Nanobody mutations against a ClbS/DfsB family protein

A helical tyrosine, offering both a ring to lean on and a hydroxyl to hydrogen-bond with, marked the binding site on the target, a bacterial four-helix bundle protein of the ClbS/DfsB family. The binder was a nanobody of 119 residues. All structures and binding outcomes here were computed, and none was measured.

Target sequence: MVLQEIIDDIHALKEDLESYERKYGVLSETFYESYINGEAPEDENWVLDWSDWAGAYKIWLRRQEQYRETIS

Starting nanobody: QVQLQESGGGLVQAGGSLRLSCAASGYTDGILLTAWYRQAPGKEREFVAAIFELGVLYYADSVKGRFTISRDNAKNTVYLQMNSLKPEDTAVYYCAADVLGEHPVLEYWGQGTQVTVSS

The predicted pose of the binder on its target:
């Protein structure tokens, strides 16, 4: 990916993460710590959101690493 | 891209057991979640059970203690062991997977397998 593509994707992912944060009332970092510690969602209707949210956060972390690698 | 194929459905008497299989093919390394849903005629599709990438299991209250979800990574297959079956469990059972690509996460569904529980 070129630098501008990395930046654009970071912004798009941040919008997705903020949408989940508003819906569930917790910041993505707090959610992700619970996820990697094996905590299940409280409601069966959240199962797909849980996996989508975790996936978005993982890609967001990867894009930040790619950004750092590109500018160093 | 991921393809999902359910199997193992059939007709069984109440109190009986069945094991459903969901075989995944294609890009299976990105699977974050595999889940079972079911839909009876005239009803909305409802959640049954899920297994997350880290091995966390989740069950709907209506199936807890009777159904067990498991995964065989060597075969890229998720199983649903259904014990103590009831007529209320009669439905088409669907396998679904959330798959992490580059962006966004994509949702895939199988075609379904019929389970019929007779009284």
């Amino acid at each position: 990916m070129v630098l501008q593509e990395i930046i654009d994707d970071i912004h798009a992912l941040k919008e997705d993460l903020e949408s989940y944060e508003r819906k569930y009332g917790v910041l993505s970092e707090t959610f992700y710590e619970s996820y990697i510690n094996g905590e299940a969602p409280e409601d069966e209707n959240w199962v797909l959101d849980w996996s989508d949210w975790a996936g978005a956060y993982k890609i967001w972390l990867r894009r930040q690493e790619q950004y750092r690698e590109t500018i160093s | 891209q991921v393809q999902l194929q359910e199997s193992g459905g059939g007709l069984v008497q109440a109190g009986g057991s069945l094991r459903l299989s969901c075989a995944a093919s294609g890009y299976t390394d990105g699977i974050l979640l595999t889940a079972w849903y079911r839909q009876a005629p005239g009803k909305e599709r409802e959640f049954v059970a899920a297994i997350f990438e880290l091995g966390v299991l989740y069950y709907a209250d209506s199936v807890k203690g009777r159904f067990t979800i498991s995964r065989d990574n060597a075969k890229n297959t998720v199983y649903l062991q259904m014990n103590s079956l009831k007529p209320e469990d009669t439905a088409v059972y669907y396998c679904a997977a959330d798959v992490l690509g580059e962006h966004p996460v994509l949702e895939y569904w199988g075609q379904g397998t019929q389970v019929t529980v007779s009284s």

Positions were numbered sequentially, not by an antibody scheme. In the starting model, the binder's CDR2 lay against target Y35 and the neighboring loop, CDR1 met target V47 and S51, and CDR3 reached across target G55 and I59 to R63 and D9.

The first variant combined Y to M at position 58 with V to Y at position 105. The predicted effect on binding was neutral. In CDR2, methionine kept the tyrosine's contacts with target P41, E44 and V47, but lost D43 and the hydrogen bond to the E44 backbone. In CDR3, Y105 met target D52 where valine had met G55. The starting design remained the running best.

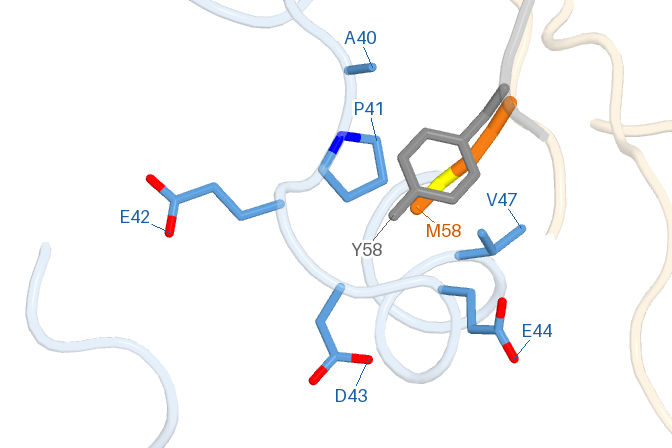
Y to M at position 58, with the old side chain gray, the new one orange, and target residues including P41, E44 and V47 blue. The close-ups each come from a single predicted structure, whose polar contacts are dashed; the discussion ignores those that don't recur across predictions.

With Y to T at position 58 and E to D at position 102, predicted affinity was gained, giving a new running best. T58 touched only target E44 and V47. In CDR3, the shorter D102 kept a backbone hydrogen bond to target R63 but lost the salt bridge. Elsewhere, binder F52 took over from L32 against target S51, and binder D61 gained a backbone hydrogen bond to target E44 despite their like charges. The nanobody may have settled slightly differently.

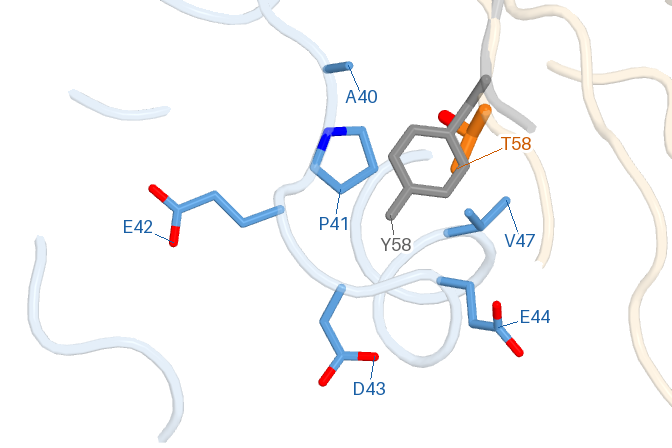
Y to T at position 58, beside target P41, E44 and V47.

Next came a reversal, T to Y at position 58, and the modelled outcome was a decline. Tyrosine hydrogen-bonded to the target backbone at E42, D43 and E44, but binder L32 lost target K58 and binder F52 lost target S51. The ring's local gains perhaps came at the expense of fit elsewhere. T58 was kept.

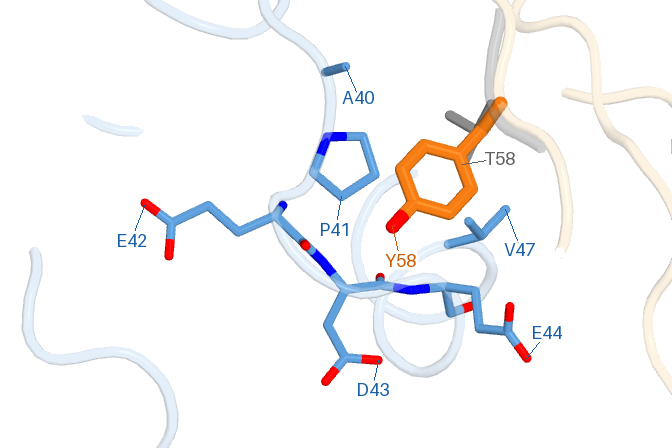
T to Y at position 58, beside target E42, D43 and E44.

The effect of L to N at position 100 on predicted binding was detrimental. This CDR3 leucine had covered target G55, K58 and I59. Asparagine lost K58, as did binder L32, and binder H103 lost target L13. A polar amide probably made a poor cover for this largely nonpolar stretch of helix, and L100 stayed.

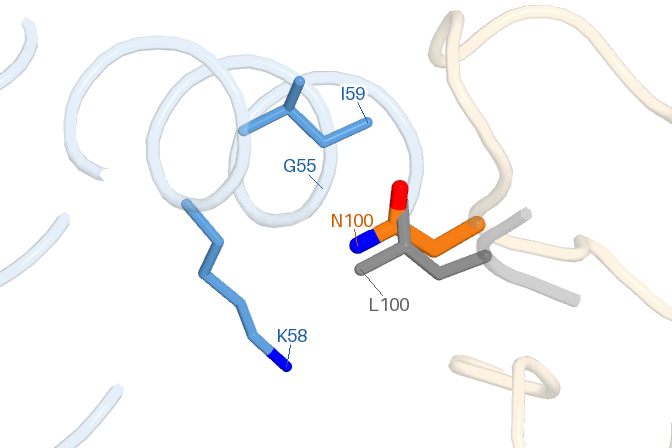
L to N at position 100, with target G55, K58 and I59.

As a result of E to W at position 53 and L to V at position 57, much predicted affinity was lost, and the complex could not be modelled reliably. In CDR2, E53 had made a hydrogen bond to target Y35 and a salt bridge to K58, while L57 only grazed target A40. Losing the carboxylate seemed the likelier cause, though the mutations were not separated. Neither was kept.

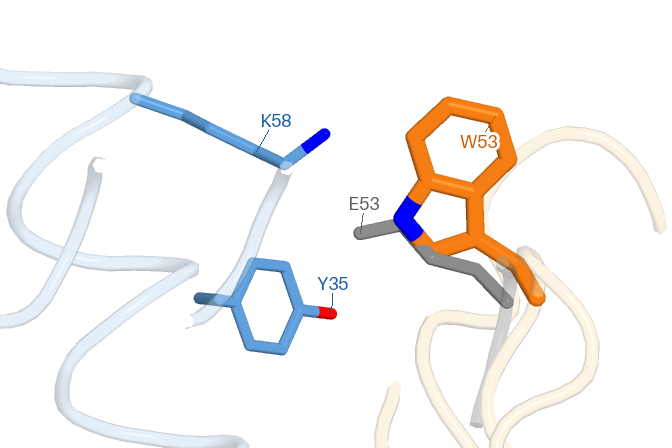
E to W at position 53, laid onto the earlier design's pose beside target Y35 and K58.

Another variant changed F to M at position 52, and computed binding declined. The CDR2 ring had nestled among target Y35, P41, V47, W50 and S51, whereas methionine reached only Y35 and W50. A slender, flexible chain apparently could not fill the space as the ring had, so F52 stayed.

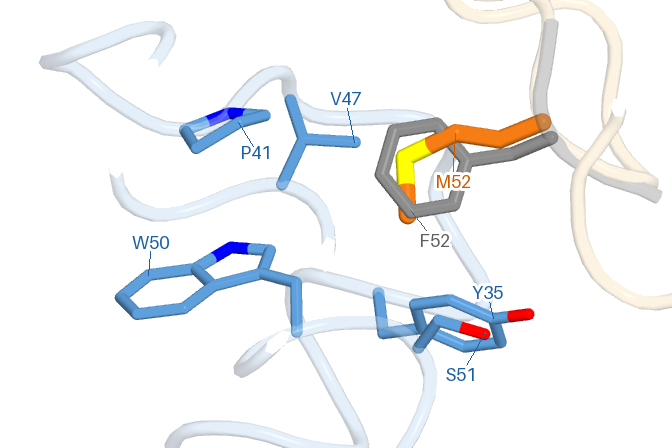
F to M at position 52, among target Y35, P41, V47, W50 and S51.

The predicted effect of L to D at position 33 with D to R at position 102 was strongly detrimental, and both were dropped. No trustworthy bound structure emerged. In CDR1, L33 had rested on target V47 and S51, where a charge would probably be costly to bury. Arginine at 102 might also have been repelled by target R63, so either mutation could have contributed.

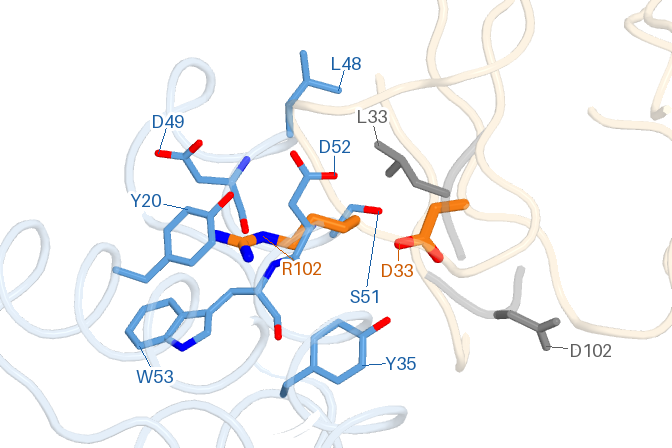
L to D at position 33 and D to R at position 102, laid onto the earlier design's pose with target residues including L48, S51 and D52.

With F to I at position 52 and D to E at position 102, expected affinity fell sharply, and the nanobody's placement became uncertain. Glutamate had already been accommodated beside target R63 in the starting design, so suspicion fell on the branched isoleucine, a different shape from the flat ring between target Y35 and V47. The running best stood.

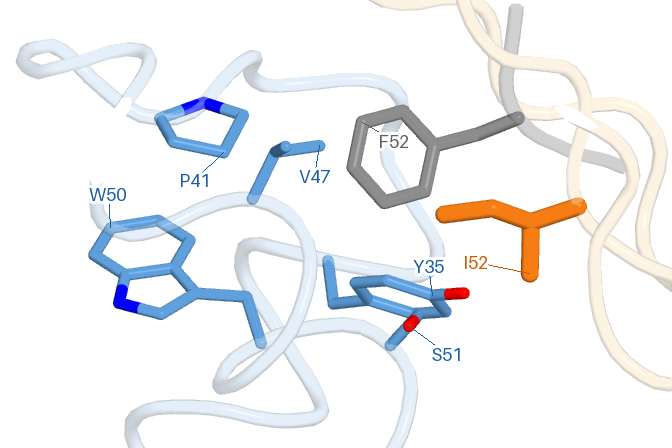
F to I at position 52, with target Y35, P41, V47 and W50.

A single mutation, L to K at position 33, brought a steep decline in predicted binding and was discarded. There was no dependable model from which to read new contacts. The result nevertheless suggested that the surface at target V47 and S51 needed a nonpolar partner, consistent with the earlier aspartate variant.

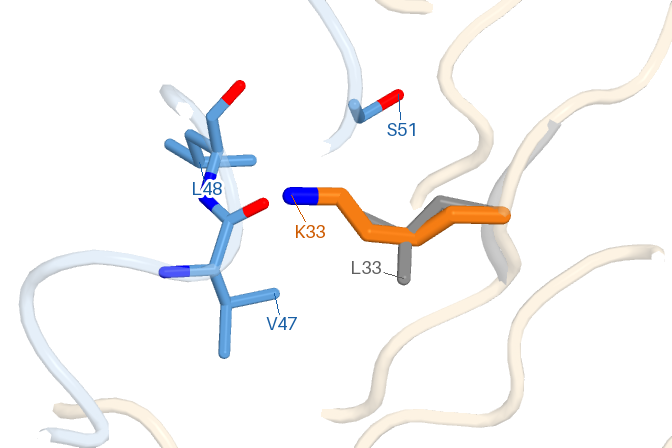
L to K at position 33, laid onto the earlier design's pose near target V47, L48 and S51.

The effect of V to H at position 105 on modelled binding was neutral. Valine had only brushed target S51, D52 and G55, and histidine lay against D52. Binder L32 regained target S51, while binder D61 lost its hydrogen bond to target E44. Position 105 appeared tolerant, as it had with tyrosine, and valine was retained.

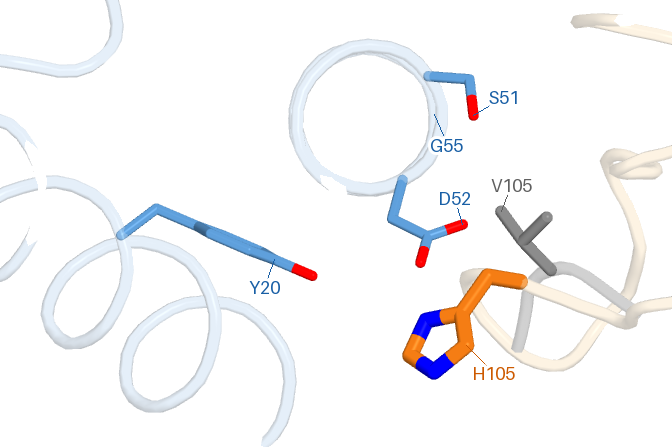
V to H at position 105, near target S51, D52 and G55.

As a result of D to L at position 98 and D to E at position 102, predicted affinity was gained, and both entered the running best. In CDR3, D98 had hydrogen-bonded to target S51 but sat close to the like charge of D52. Leucine gave up that bond and lay against target L48, S51 and D52, while E102 restored the salt bridge to target R63. Relieved repulsion, added nonpolar contact and the salt bridge could each have helped.

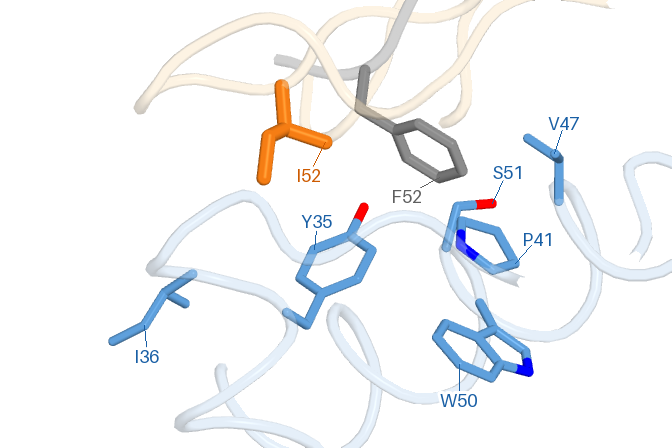

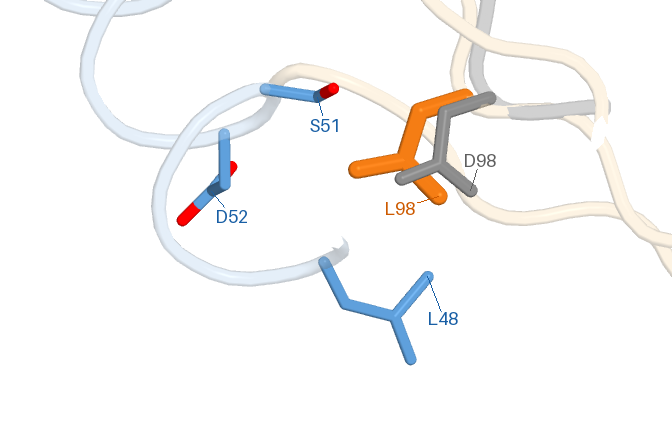

D to L at position 98, against target L48, S51 and D52.

The next variant changed L to V at position 54 and L to F at position 100. The computed outcome was a large decline, and neither was kept. In CDR2, V54 touched target Y35 where leucine had touched I36. F100 kept target K58 and I59 but traded G55 for R62, and binder V105 lost target D52. The ring may have been too bulky to lie close over the glycine, although its effect was not isolated.

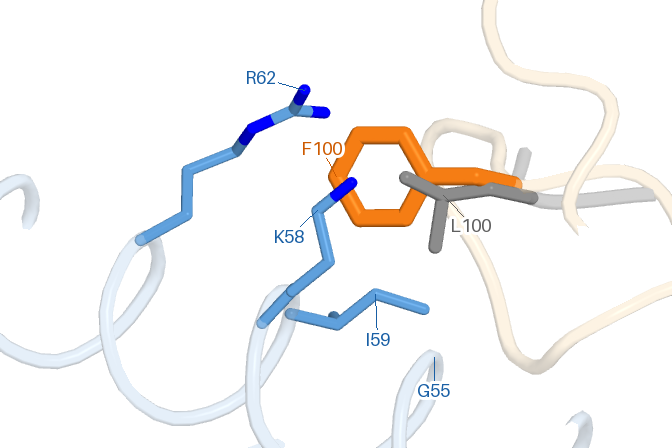
L to F at position 100, with target G55, K58, I59 and R62.

The predicted effect of P to R at position 104 was strongly favorable, and this became the running best. The contacts did not explain it. The CDR3 proline had made no lasting contact, and arginine only skimmed target I59. Binder L32 gained target G55, but L100 lost target K58, G101 lost a backbone hydrogen bond to target R62, and E102 lost its salt bridge. Removing proline's backbone constraint may have let the loop sit more comfortably.

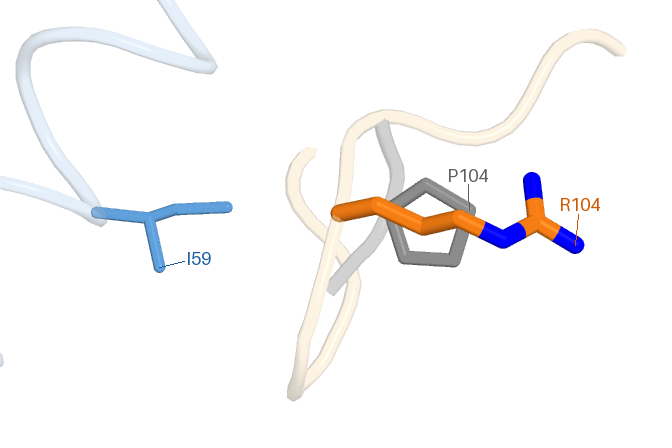
P to R at position 104, near target I59.

With L to G at position 54, expected affinity was neither gained nor lost. The contact with target I36 disappeared and nothing replaced it, suggesting that it had contributed little. This also pointed toward F100 as the trouble in the earlier pair with V54. The running best kept L54.

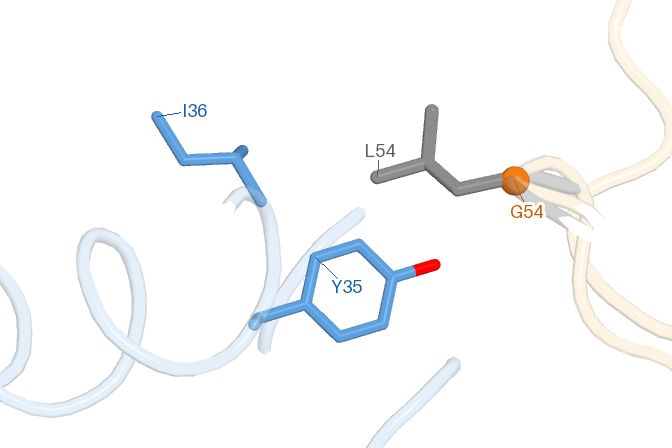
L to G at position 54, beside target Y35 and I36.

Another variant changed T to W at position 58 and L to Y at position 98, and modelled binding declined steeply. Tryptophan pressed against target A40, P41, E44 and V47, a region threonine had by then only grazed. Y98 met the same target residues as leucine, and binder L32 lost target G55. Either large ring may have disturbed the overall fit.

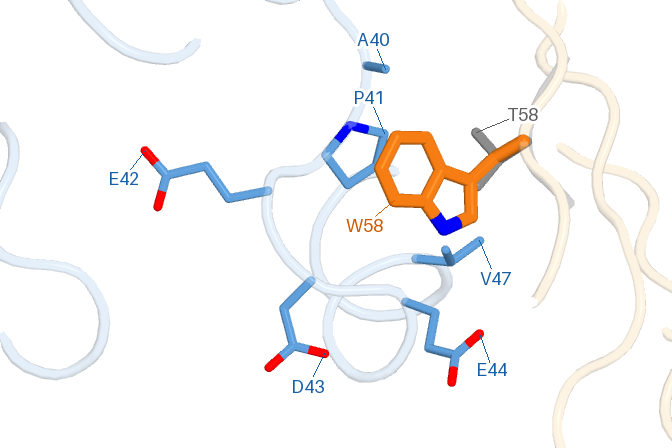
T to W at position 58, beside target A40, P41, E44 and V47.

The best design overall carried Y to T at position 58, D to L at position 98 and P to R at position 104, with position 102 back at its original glutamate. It was predicted to bind far better than the start, and its interface was modelled with confidence.

Final nanobody: QVQLQESGGGLVQAGGSLRLSCAASGYTDGILLTAWYRQAPGKEREFVAAIFELGVLTYADSVKGRFTISRDNAKNTVYLQMNSLKPEDTAVYYCAALVLGEHRVLEYWGQGTQVTVSS

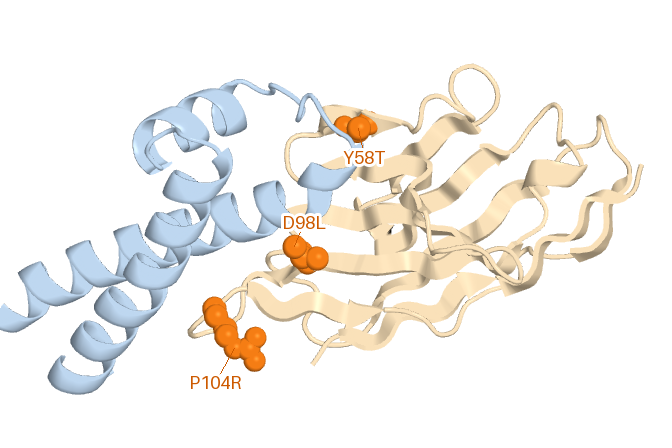
The whole final complex, with the target pale blue, the binder pale orange and the side chains that differ from the start as orange spheres.

The predictions favored a nonpolar core of well-fitted binder side chains: an aromatic F52 against target Y35, P41 and V47, L33 over target V47 and S51, and L100 over target G55 and I59. Leucine at 98 appeared to suit target L48 and D52, though it arrived in a pair. Around this core, the best design kept polar links from binder E53 to target Y35 and K58, from H103 to target D9, and from the E102 backbone to target R63. The predictions also favored a small threonine at 58 and arginine over proline at 104, and left some freedom at 54 and 105. They disfavored charge at 33, loss of the ring at 52 and a polar amide at 100. On the weaker evidence of paired mutations, they also argued against large aromatic side chains at 53, 98 and 100, and against tryptophan at 58.